An antibody Fv against a biotin carboxyl carrier protein

A lysine set between two methionines, the motif where proteins of this family carry biotin, marked one edge of the binding site. The target was the biotin carboxyl carrier protein subunit of acetyl-CoA carboxylase from Butyrivibrio. All structures and binding outcomes were computed with a structure prediction model, and none was measured at the bench.

Target sequence: MNSLKEYGDLFLKLNLSELSIQEGDFSLVLKKSDSDQVKRAVAPAQTHPDPEAEEAPEVPETTGTAVKAPLLGIFEELTGDRIPIKEGDHVKKGDVLCTIEAMKMLNEVVATAEGTVVKICANPGDLVEYNQELFIIE

Starting Fv: VH: EVQLEESGGGLVTPGGSLRLSCAASGYIISEHDMSWVRQTPEKRLEWVAFIRSNGSNPSYPDTVKGRFTISRDDAKNTLYLQMSSLQSEDTAMYYCTRSFRGGYDYWGRGTTLTVSS VL: QAVVTQESALTTSPGETVTLTCRSSTGAITDSHIVNWVQEKPDHLFTGLIGALGKRLAGVPVRFSGSLIGGKAALTITGAQTEDEAIYFCALYSQGKTVFGGGTKLTVL

Backbone model:
């Protein structure tokens, strides 16, 4: 059983708006204010338009929907009775594409749109960071 | 088996330039992140460059940023470190290493750079 | 800039359990940090031991384990062997940058 501190740390680390835990008779619900959470979750929402956002060098244009890592962890292919996703595969919204191992848990990453996987941006065993692009779906 | 072999070290005067090479065998470098790490004469390890498997977003510590450039030639299965504006503090044994699962699992035997007048 | 600190030297005996520690000058090491461990043997033979999340890298004996204890990273050798005599470095990774500790010389007598 994880401690209250571990659940609280997970809630803050993942920037969740709500976390609900039930283990036997134990129940815990953590929630964050929408106004504060939205401002920080959408951060960096500039309260003033600041010109320090430099013109970046050409960022590669994504032609489809990017599926991004929800947390820092190790990118892994699907295993067991699930076949790893390959470029060219068709997926539906909600299909599990890969897992990210973090905080002693396997976190499933799901397709955010229906379409064809045209690019896989990480390799098994890679350390991936929050918001790193993992798949491009068109 | 996996082997990494560094080359190109030598003696350079301050302000000079040198390119290190790291030939990989037993795996395909385009499938893995790679790093350069150096060990100083004081036996301290210092990370000096990182490059992702897809070649994007190379990174460097502030001590070498702007002077060192990591690159890769996937067709030759070779990693490079271009060094310029070399200083005496850059004297070290330089290792290439594979980044895997958040660690450095394979290392070369190193190549020595000495920066001296 | 973070400074990563390790014990300079530790001594153990064959069969004993020994724990090496690694701490950051910027505060407690948590699950939001990635810590890894590297072994150096003579002559400059480096091998990776522990990657992210305390996981052993391929080919590493099961007697090596990584963990977080009291805001420090720890490398535990359960049942130390004479061939474990080496220098052990921890490294702290964050946002594409790595800082190594000074290394711990482990002697096995």
């Amino acid at each position: 059983m994880n401690s209250l501190k571990e659940y609280g740390d997970l809630f803050l680390k993942l920037n969740l708006s709500e976390l609900s835990i039930q283990e036997g008779d134990f129940s815990l619900v953590l929630k964050k204010s929408d106004s504060d959470q939205v401002k920080r979750a959408v951060a960096p929402a500039q309260t003033h338009p600041d010109p320090e956002a430099e013109e970046a060098p050409e960022v590669p244009e994504t032609t489809g929907t990017a599926v991004k890592a929800p947390l820092l962890g190790i990118f892994e292919e699907l295993t067991g009775d699930r076949i790893p996703i390959k470029e060219g595969d068709h997926v539906k919204k909600g299909d599990v594409l890969c897992t990210i191992e973090a905080m002693k848990m396997l976190n499933e990453v799901v397709a955010t749109a229906e379409g064809t996987v045209v690019k896989i941006c990480a390799n098994p065993g890679d350390l991936v960071e929050y918001n790193q692009e993992l798949f491009i779906i068109e | 088996e996996v082997q990494l072999e560094e080359s190109g070290g030598g003696l350079v005067t301050p302000g000079g330039s040198l390119r290190l090479s790291c030939a990989a065998s037993g795996y395909i470098i385009s499938e893995h992140d790679m790093s350069w790490v150096r060990q100083t004469p004081e036996k301290r390890l210092e990370w000096v460059a990182f490059i992702r498997s897809n070649g994007s977003n190379p990174s460097y510590p502030d001590t070498v940023k702007g002077r060192f450039t990591i690159s890769r030639d996937d067709a030759k299965n070779t990693l490079y470190l271009q060094m310029s504006s070399l200083q005496s503090e850059d004297t070290a044994m330089y290792y290439c290493t594979r980044s895997f699962r958040g660690g450095y699992d394979y290392w070369g035997r190193g190549t020595t750079l000495t920066v001296s007048s | 800039q973070a400074v990563v600190t390790q014990e300079s030297a530790l001594t153990t005996s064959p069969g004993e359990t020994v724990t090496l520690t690694c701490r950051s000058s910027t505060g407690a090491i948590t699950d939001s940090h990635i810590v890894n461990w590297v072994q150096e043997k003579p002559d400059h033979l480096f091998t990776g031991l522990i990657g992210a999340l305390g996981k052993r890298l391929a080919g590493v004996p099961v007697r090596f384990s990584g963990s977080l204890i009291g805001g420090k990273a720890a490398l535990t050798i359960t049942g130390a062997q004479t061939e474990d005599e080496a220098i052990y470095f921890c490294a702290l990774y964050s946002q594409g940058k790595t800082v190594f500790g000074g290394g711990t010389k482990l002697t096995v007598l």

Heavy-chain residues are prefixed H:, light-chain residues L:, and target residues have no prefix. Numbering is sequential along each chain.

In the starting model, H:Phe100 and H:Arg101 lay against Gly125, and the arginine formed a salt bridge with Glu76. The light chain covered Leu72, Ile74 and Leu127 and paired L:Lys55 with Glu101. This design was the first incumbent, the best so far, on which each mutant was built and against which it was judged.

Mutant 1. Lysine in place of H:Phe100, in CDR-H3, ranked worse. The phenyl ring had rested on Gly125, and the mutant could not be placed reliably. A glycine leaves backbone exposed, which probably suited a flat ring better than a flexible, charged chain.

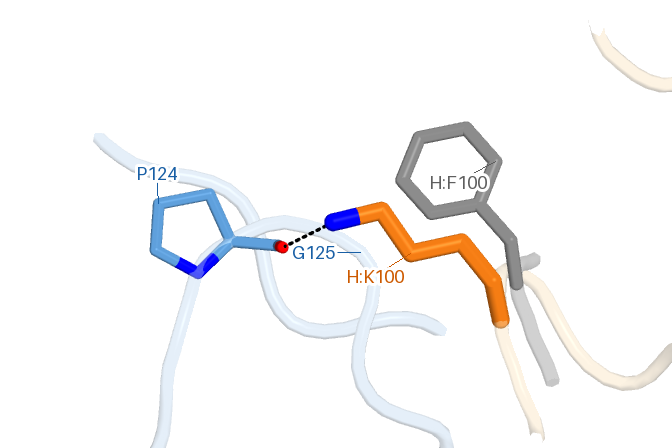
Lysine in place of H:Phe100 near Pro124 and Gly125, with the old side chain gray, the new one orange and target residues blue. Only one of the repeated predictions is pictured each time, with dashes for its possible hydrogen bonds; the text counts only contacts that most of the models share.

Mutant 2. With tyrosine in place of H:His32, in CDR-H1, the Fv was predicted to bind far better and became the incumbent. The histidine had made no consistent contact, and the tyrosine only grazed Asp126. However, the Fv shifted, adding hydrogen bonds from H:Ser53 to Asp126 and from H:Asn54 to the Cys121 backbone while losing some packing on Gly125 and Ala102. The benefit was probably indirect.

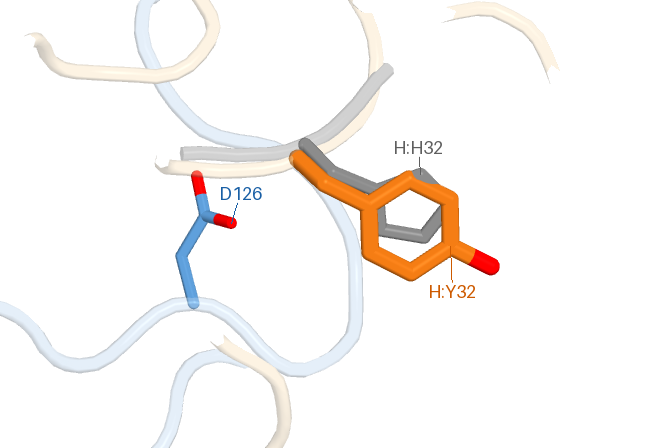
Tyrosine in place of H:His32, beside Asp126.

Mutant 3. Lysine in place of H:Arg52, glutamate in place of H:Ser53, serine in place of H:Asn54 and tyrosine in place of L:Gly96 made a much poorer predicted binder. The original residues had all formed hydrogen bonds: to Gln132, to Asn123 and Asp126, to Cys121, and to Glu129, respectively. No dependable binding arrangement emerged. Glutamate beside Asp126 may have been repelled, but no replacement was isolated.

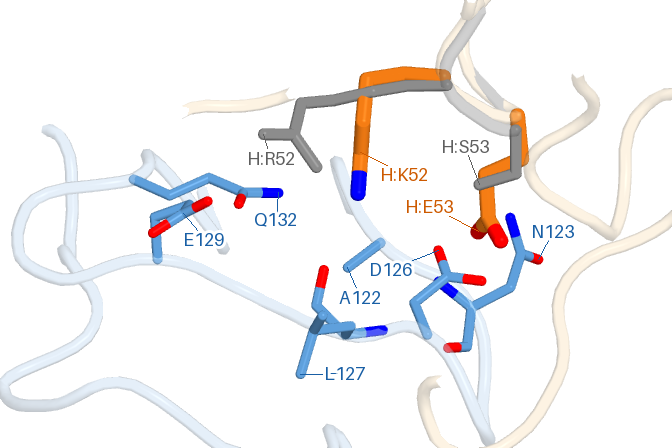
Glutamate in place of H:Ser53 and lysine in place of H:Arg52, near Asn123, Asp126 and Gln132.

Mutant 4. Tyrosine in place of H:Glu31, leucine in place of L:Tyr93 and histidine in place of L:Gly96 ranked far worse. The new tyrosine packed against Asn123, but both CDR-L3 hydrogen bonds to Glu129 disappeared, along with the packing of L:Tyr93 on Leu127. Leucine, shorter and without a hydroxyl, plausibly could do neither job. The shifted Fv also lost the two bonds gained in mutant 2.

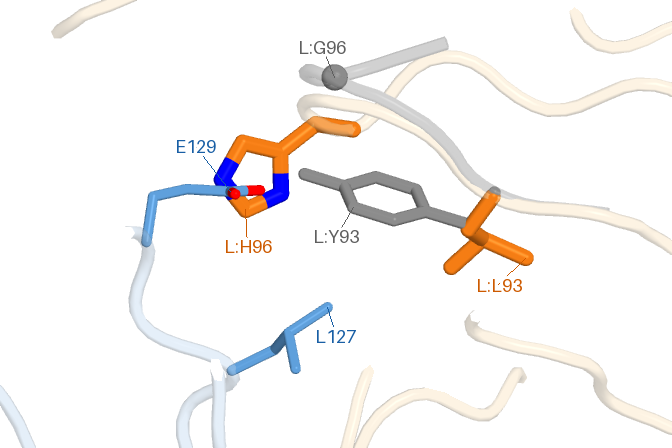
Leucine in place of L:Tyr93 and histidine in place of L:Gly96, near Leu127 and Glu129.

Mutant 5. Aspartate in place of H:Glu31, serine in place of H:Gly102 and threonine in place of L:Ser94 proved far inferior by the score. The original residues had made little or no contact, and the mutant's position was uncertain. A side chain at H:102, close to Ile74 and Gly125, may have crowded the interface, but the contacts did not establish a cause.

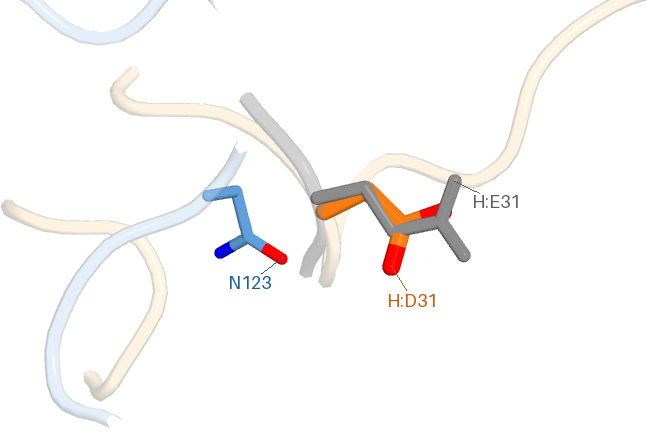
Aspartate in place of H:Glu31, near Asn123.

Mutant 6. Isoleucine in place of H:Ser30, phenylalanine in place of H:Glu31, glutamine in place of H:Tyr32 and glycine in place of L:Ser94 were expected to give a much weaker binder. CDR-H1 exchanged light contacts with Asn123 and Asp126 for Leu10 and Leu14, and the CDR-H2 bonds to Asp126 and Cys121 vanished. The new hydrophobic residues may have favored a different patch, and the helpful tyrosine was gone too.

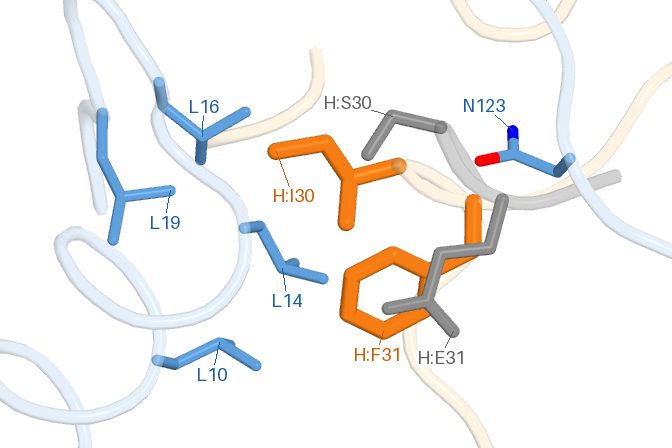
Phenylalanine in place of H:Glu31 and isoleucine in place of H:Ser30, with Leu10, Leu14 and Asn123.

Mutant 7. Aspartate in place of L:Leu53, in CDR-L2, ranked far worse. Leucine had packed against Glu101, whereas aspartate set one negative charge beside another. Repulsion was a likely cost in this background, despite a new backbone hydrogen bond from H:Glu31 to Asn123.

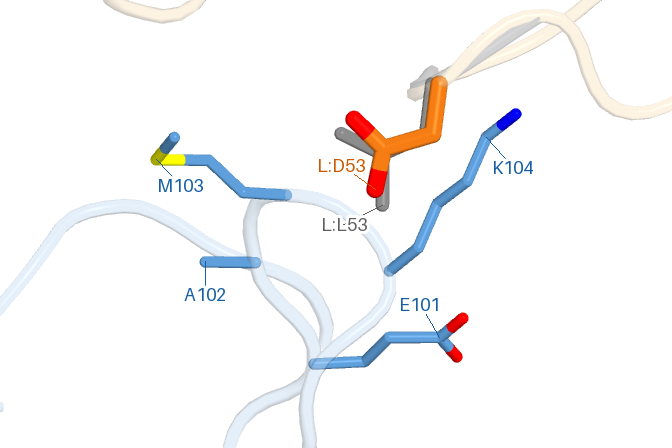
Aspartate in place of L:Leu53, near Glu101 and Lys104.

Mutant 8. An Fv with aspartate in place of H:Glu31, lysine in place of H:Arg52, asparagine in place of H:Gly102 and arginine in place of L:Ser94 was predicted to bind far worse. Only H:Arg52 had made substantial contact, with Gln132, and no trustworthy complex was obtained. Replacements at H:52 and H:102 had both featured in earlier losses, though never alone.

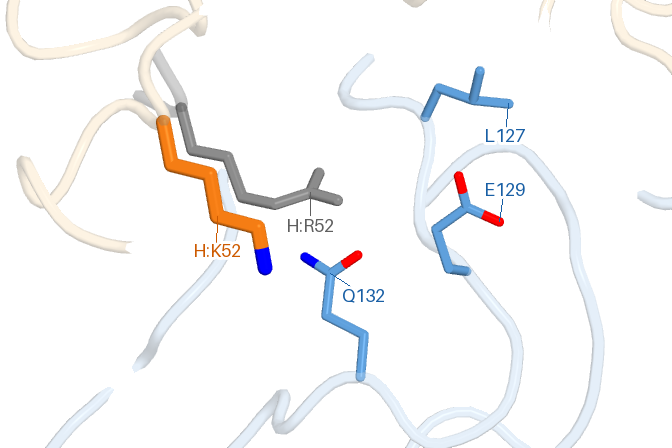
Lysine in place of H:Arg52, near Leu127, Glu129 and Gln132.

Mutant 9. Phenylalanine in place of H:Arg52, in CDR-H2, was far inferior by the score, with no settled placement on the target. Arginine had both packed against Gln132 and hydrogen-bonded to it. Its long, polar side chain presumably suited this spot, close to acidic Glu129, better than a rigid nonpolar ring.

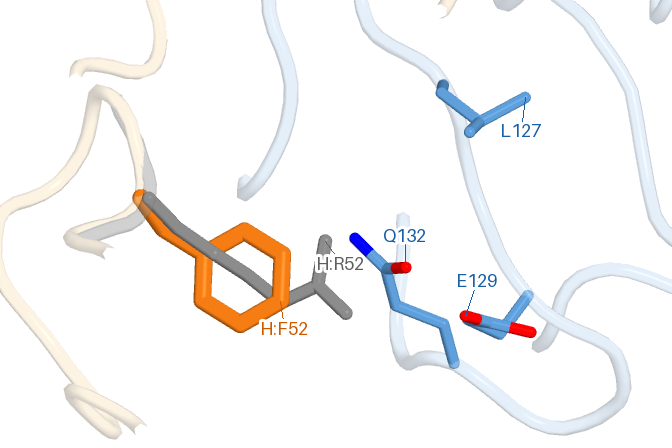
Phenylalanine in place of H:Arg52, near Glu129 and Gln132.

Mutant 10. Serine in place of H:Asp33, arginine in place of H:Asn54 and alanine in place of L:Ser32 yielded a better predicted binder, the new incumbent. Serine removed a negative charge next to Asp126. Where asparagine had bonded to the Cys121 backbone, arginine lay along Ile120 to Asn123, bonded to the Ile120 backbone and reached Glu87 for a salt bridge. Alanine only brushed Leu72 and Met103. Both heavy-chain changes suited an acidic surface, but their shares could not be separated.

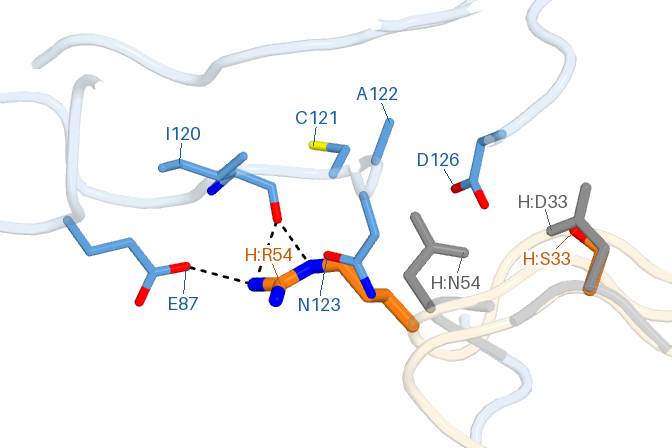
Arginine in place of H:Asn54 and serine in place of H:Asp33, with Glu87, Ile120 and Asp126.

Mutant 11. Serine in place of H:Glu31 ranked about level with the incumbent and was not kept. Both residues bonded to Asn123 through their own backbone, which probably explained why the side chain mattered little.

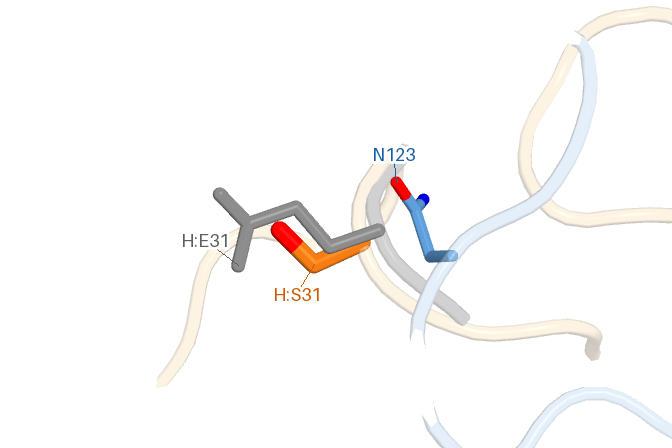
Serine in place of H:Glu31, beside Asn123.

Mutant 12. Histidine in place of H:Ser53 was expected to be a much weaker binder. It kept the hydrogen bond to Asp126 and added contacts with Cys121 and Ala122. But the Fv moved, and H:Arg54 lost Glu87 and came close to the positive Lys119. The bulkier ring seemed to have gained its contacts at its neighbor's expense.

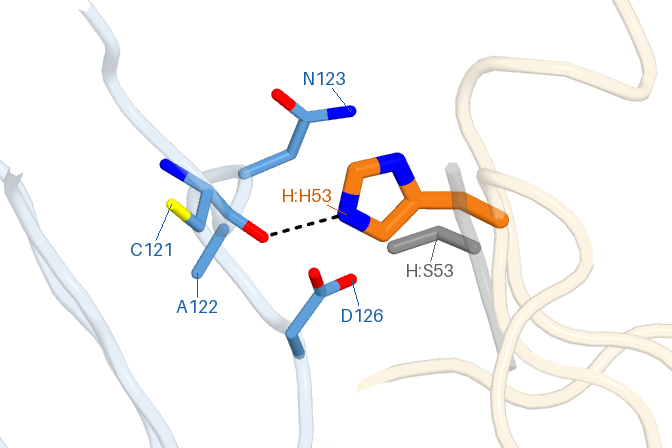
Histidine in place of H:Ser53, near Cys121, Ala122 and Asp126.

Mutant 13. Serine in place of H:Glu31, alanine in place of H:Pro58, tyrosine in place of H:Phe100 and aspartate in place of L:Leu53 ranked better and took over as incumbent. Serine kept the backbone bond to Asn123, tyrosine kept a ring on Gly125, and alanine made no lasting contact. Aspartate still faced Glu101 but now packed against Lys104, whose charge may have softened the penalty seen in mutant 7. H:Arg52 lost its salt bridge to Glu129 and its hydrogen bond to Gln132, so the contacts did not readily explain the gain.

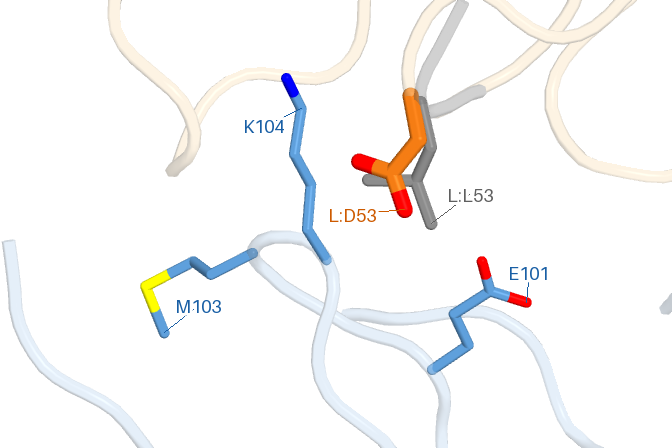
Aspartate in place of L:Leu53, with Glu101, Met103 and Lys104.

Mutant 14. With serine in place of L:Gly96, predicted binding was essentially unchanged, and the incumbent stayed. Glycine had bonded to Glu129 through its backbone, and serine also hydrogen-bonded to it, apparently an even exchange.

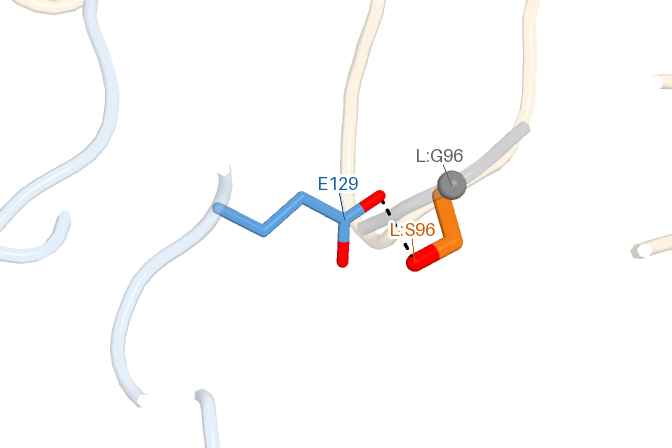
Serine in place of L:Gly96, beside Glu129.

Mutant 15. Tryptophan in place of H:Ser33, glycine in place of L:Leu92 and proline in place of L:Lys97 produced a far poorer predicted binder that could not be positioned with confidence. The serine had just reached Asp126, and the other two had no regular target contact. The large indole may have lacked room, or glycine and proline may have distorted CDR-L3.

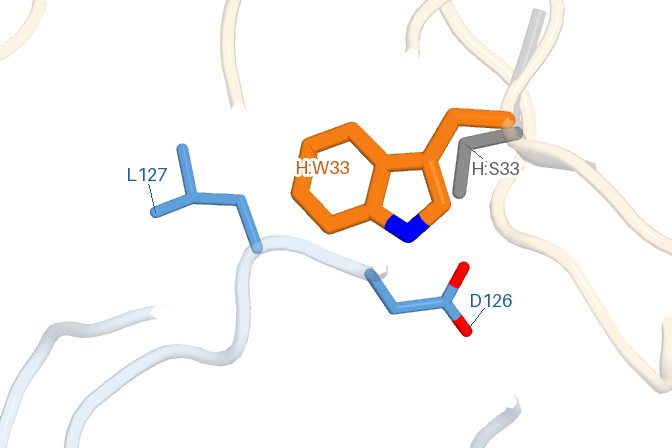
Tryptophan in place of H:Ser33, near Asp126 and Leu127.

Mutant 16. Tryptophan in place of H:Ser30, glycine in place of L:Leu92, glycine in place of L:Ser94 and threonine in place of L:Lys97 ranked worse. Like the serine, tryptophan only skimmed Asn123, and the light-chain positions stayed clear of the target. The Fv shifted, gaining some packing on Ile74 and Met103, while H:Arg54 lost its packing on Ile120 and L:Ala52 left Ile74. A looser CDR-L3 was one possible cause.

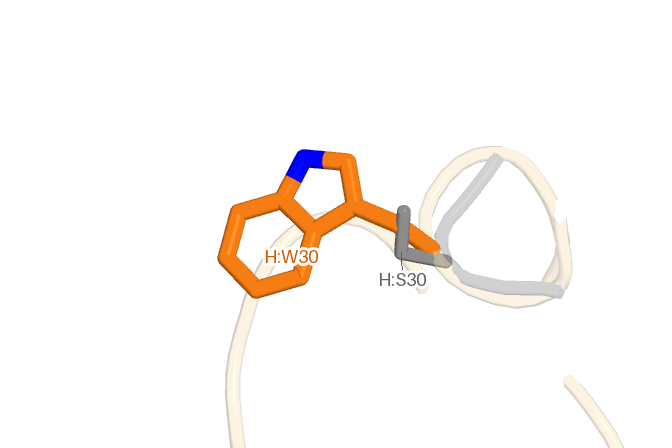
Tryptophan in place of H:Ser30, with no target residue near enough to be drawn.

The best design overall was mutant 13, which also carried the replacements of mutants 2 and 10. It was predicted to bind far better than the starting Fv, with a modelled interface of moderate confidence.

Final Fv: VH: EVQLEESGGGLVTPGGSLRLSCAASGYIISSYSMSWVRQTPEKRLEWVAFIRSRGSNASYPDTVKGRFTISRDDAKNTLYLQMSSLQSEDTAMYYCTRSYRGGYDYWGRGTTLTVSS VL: QAVVTQESALTTSPGETVTLTCRSSTGAITDAHIVNWVQEKPDHLFTGLIGADGKRLAGVPVRFSGSLIGGKAALTITGAQTEDEAIYFCALYSQGKTVFGGGTKLTVL

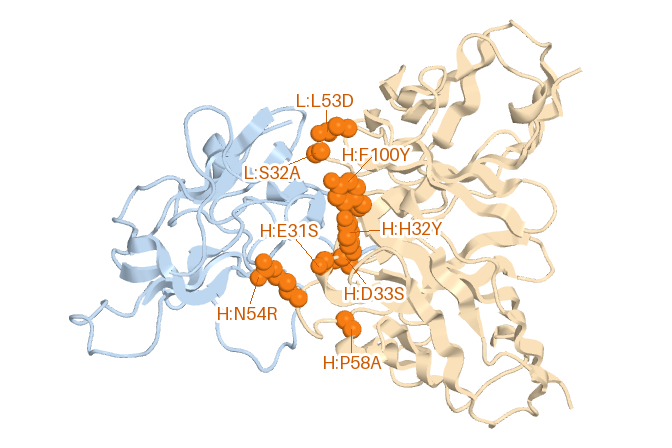
The final complex, with the target pale blue, the Fv pale orange and side chains that differ from the start as orange spheres.

The predictions favored a heavy chain that followed the stretch from Ile120 to Asp126 and complemented the acids around it. That meant arginine at H:54 for Glu87 and at H:101 for Glu76, a small hydrogen-bonding residue at H:53 for Asp126, and an aromatic ring at H:100 over Gly125. Arginine at H:52 against Gln132 and tyrosine at H:32 were also preferred, and a small neutral residue at H:33 was part of a gain.

On the light chain, the favored designs covered Leu72, Ile74 and Leu127 with L:Ile34, L:Ala52 and L:Tyr93, paired L:Lys55 with Glu101, and hydrogen-bonded to Glu129 from L:Tyr93 and a glycine or serine at L:96.

The predictions argued against lysine at H:100, phenylalanine at H:52 and histidine at H:53. Less certainly, since they came only in combinations, they disfavored bulk at H:33, side chains at H:102 and new glycines in CDR-L3. Acids facing target acids were best treated with caution: aspartate at L:53 was costly alone and was accommodated only alongside other replacements.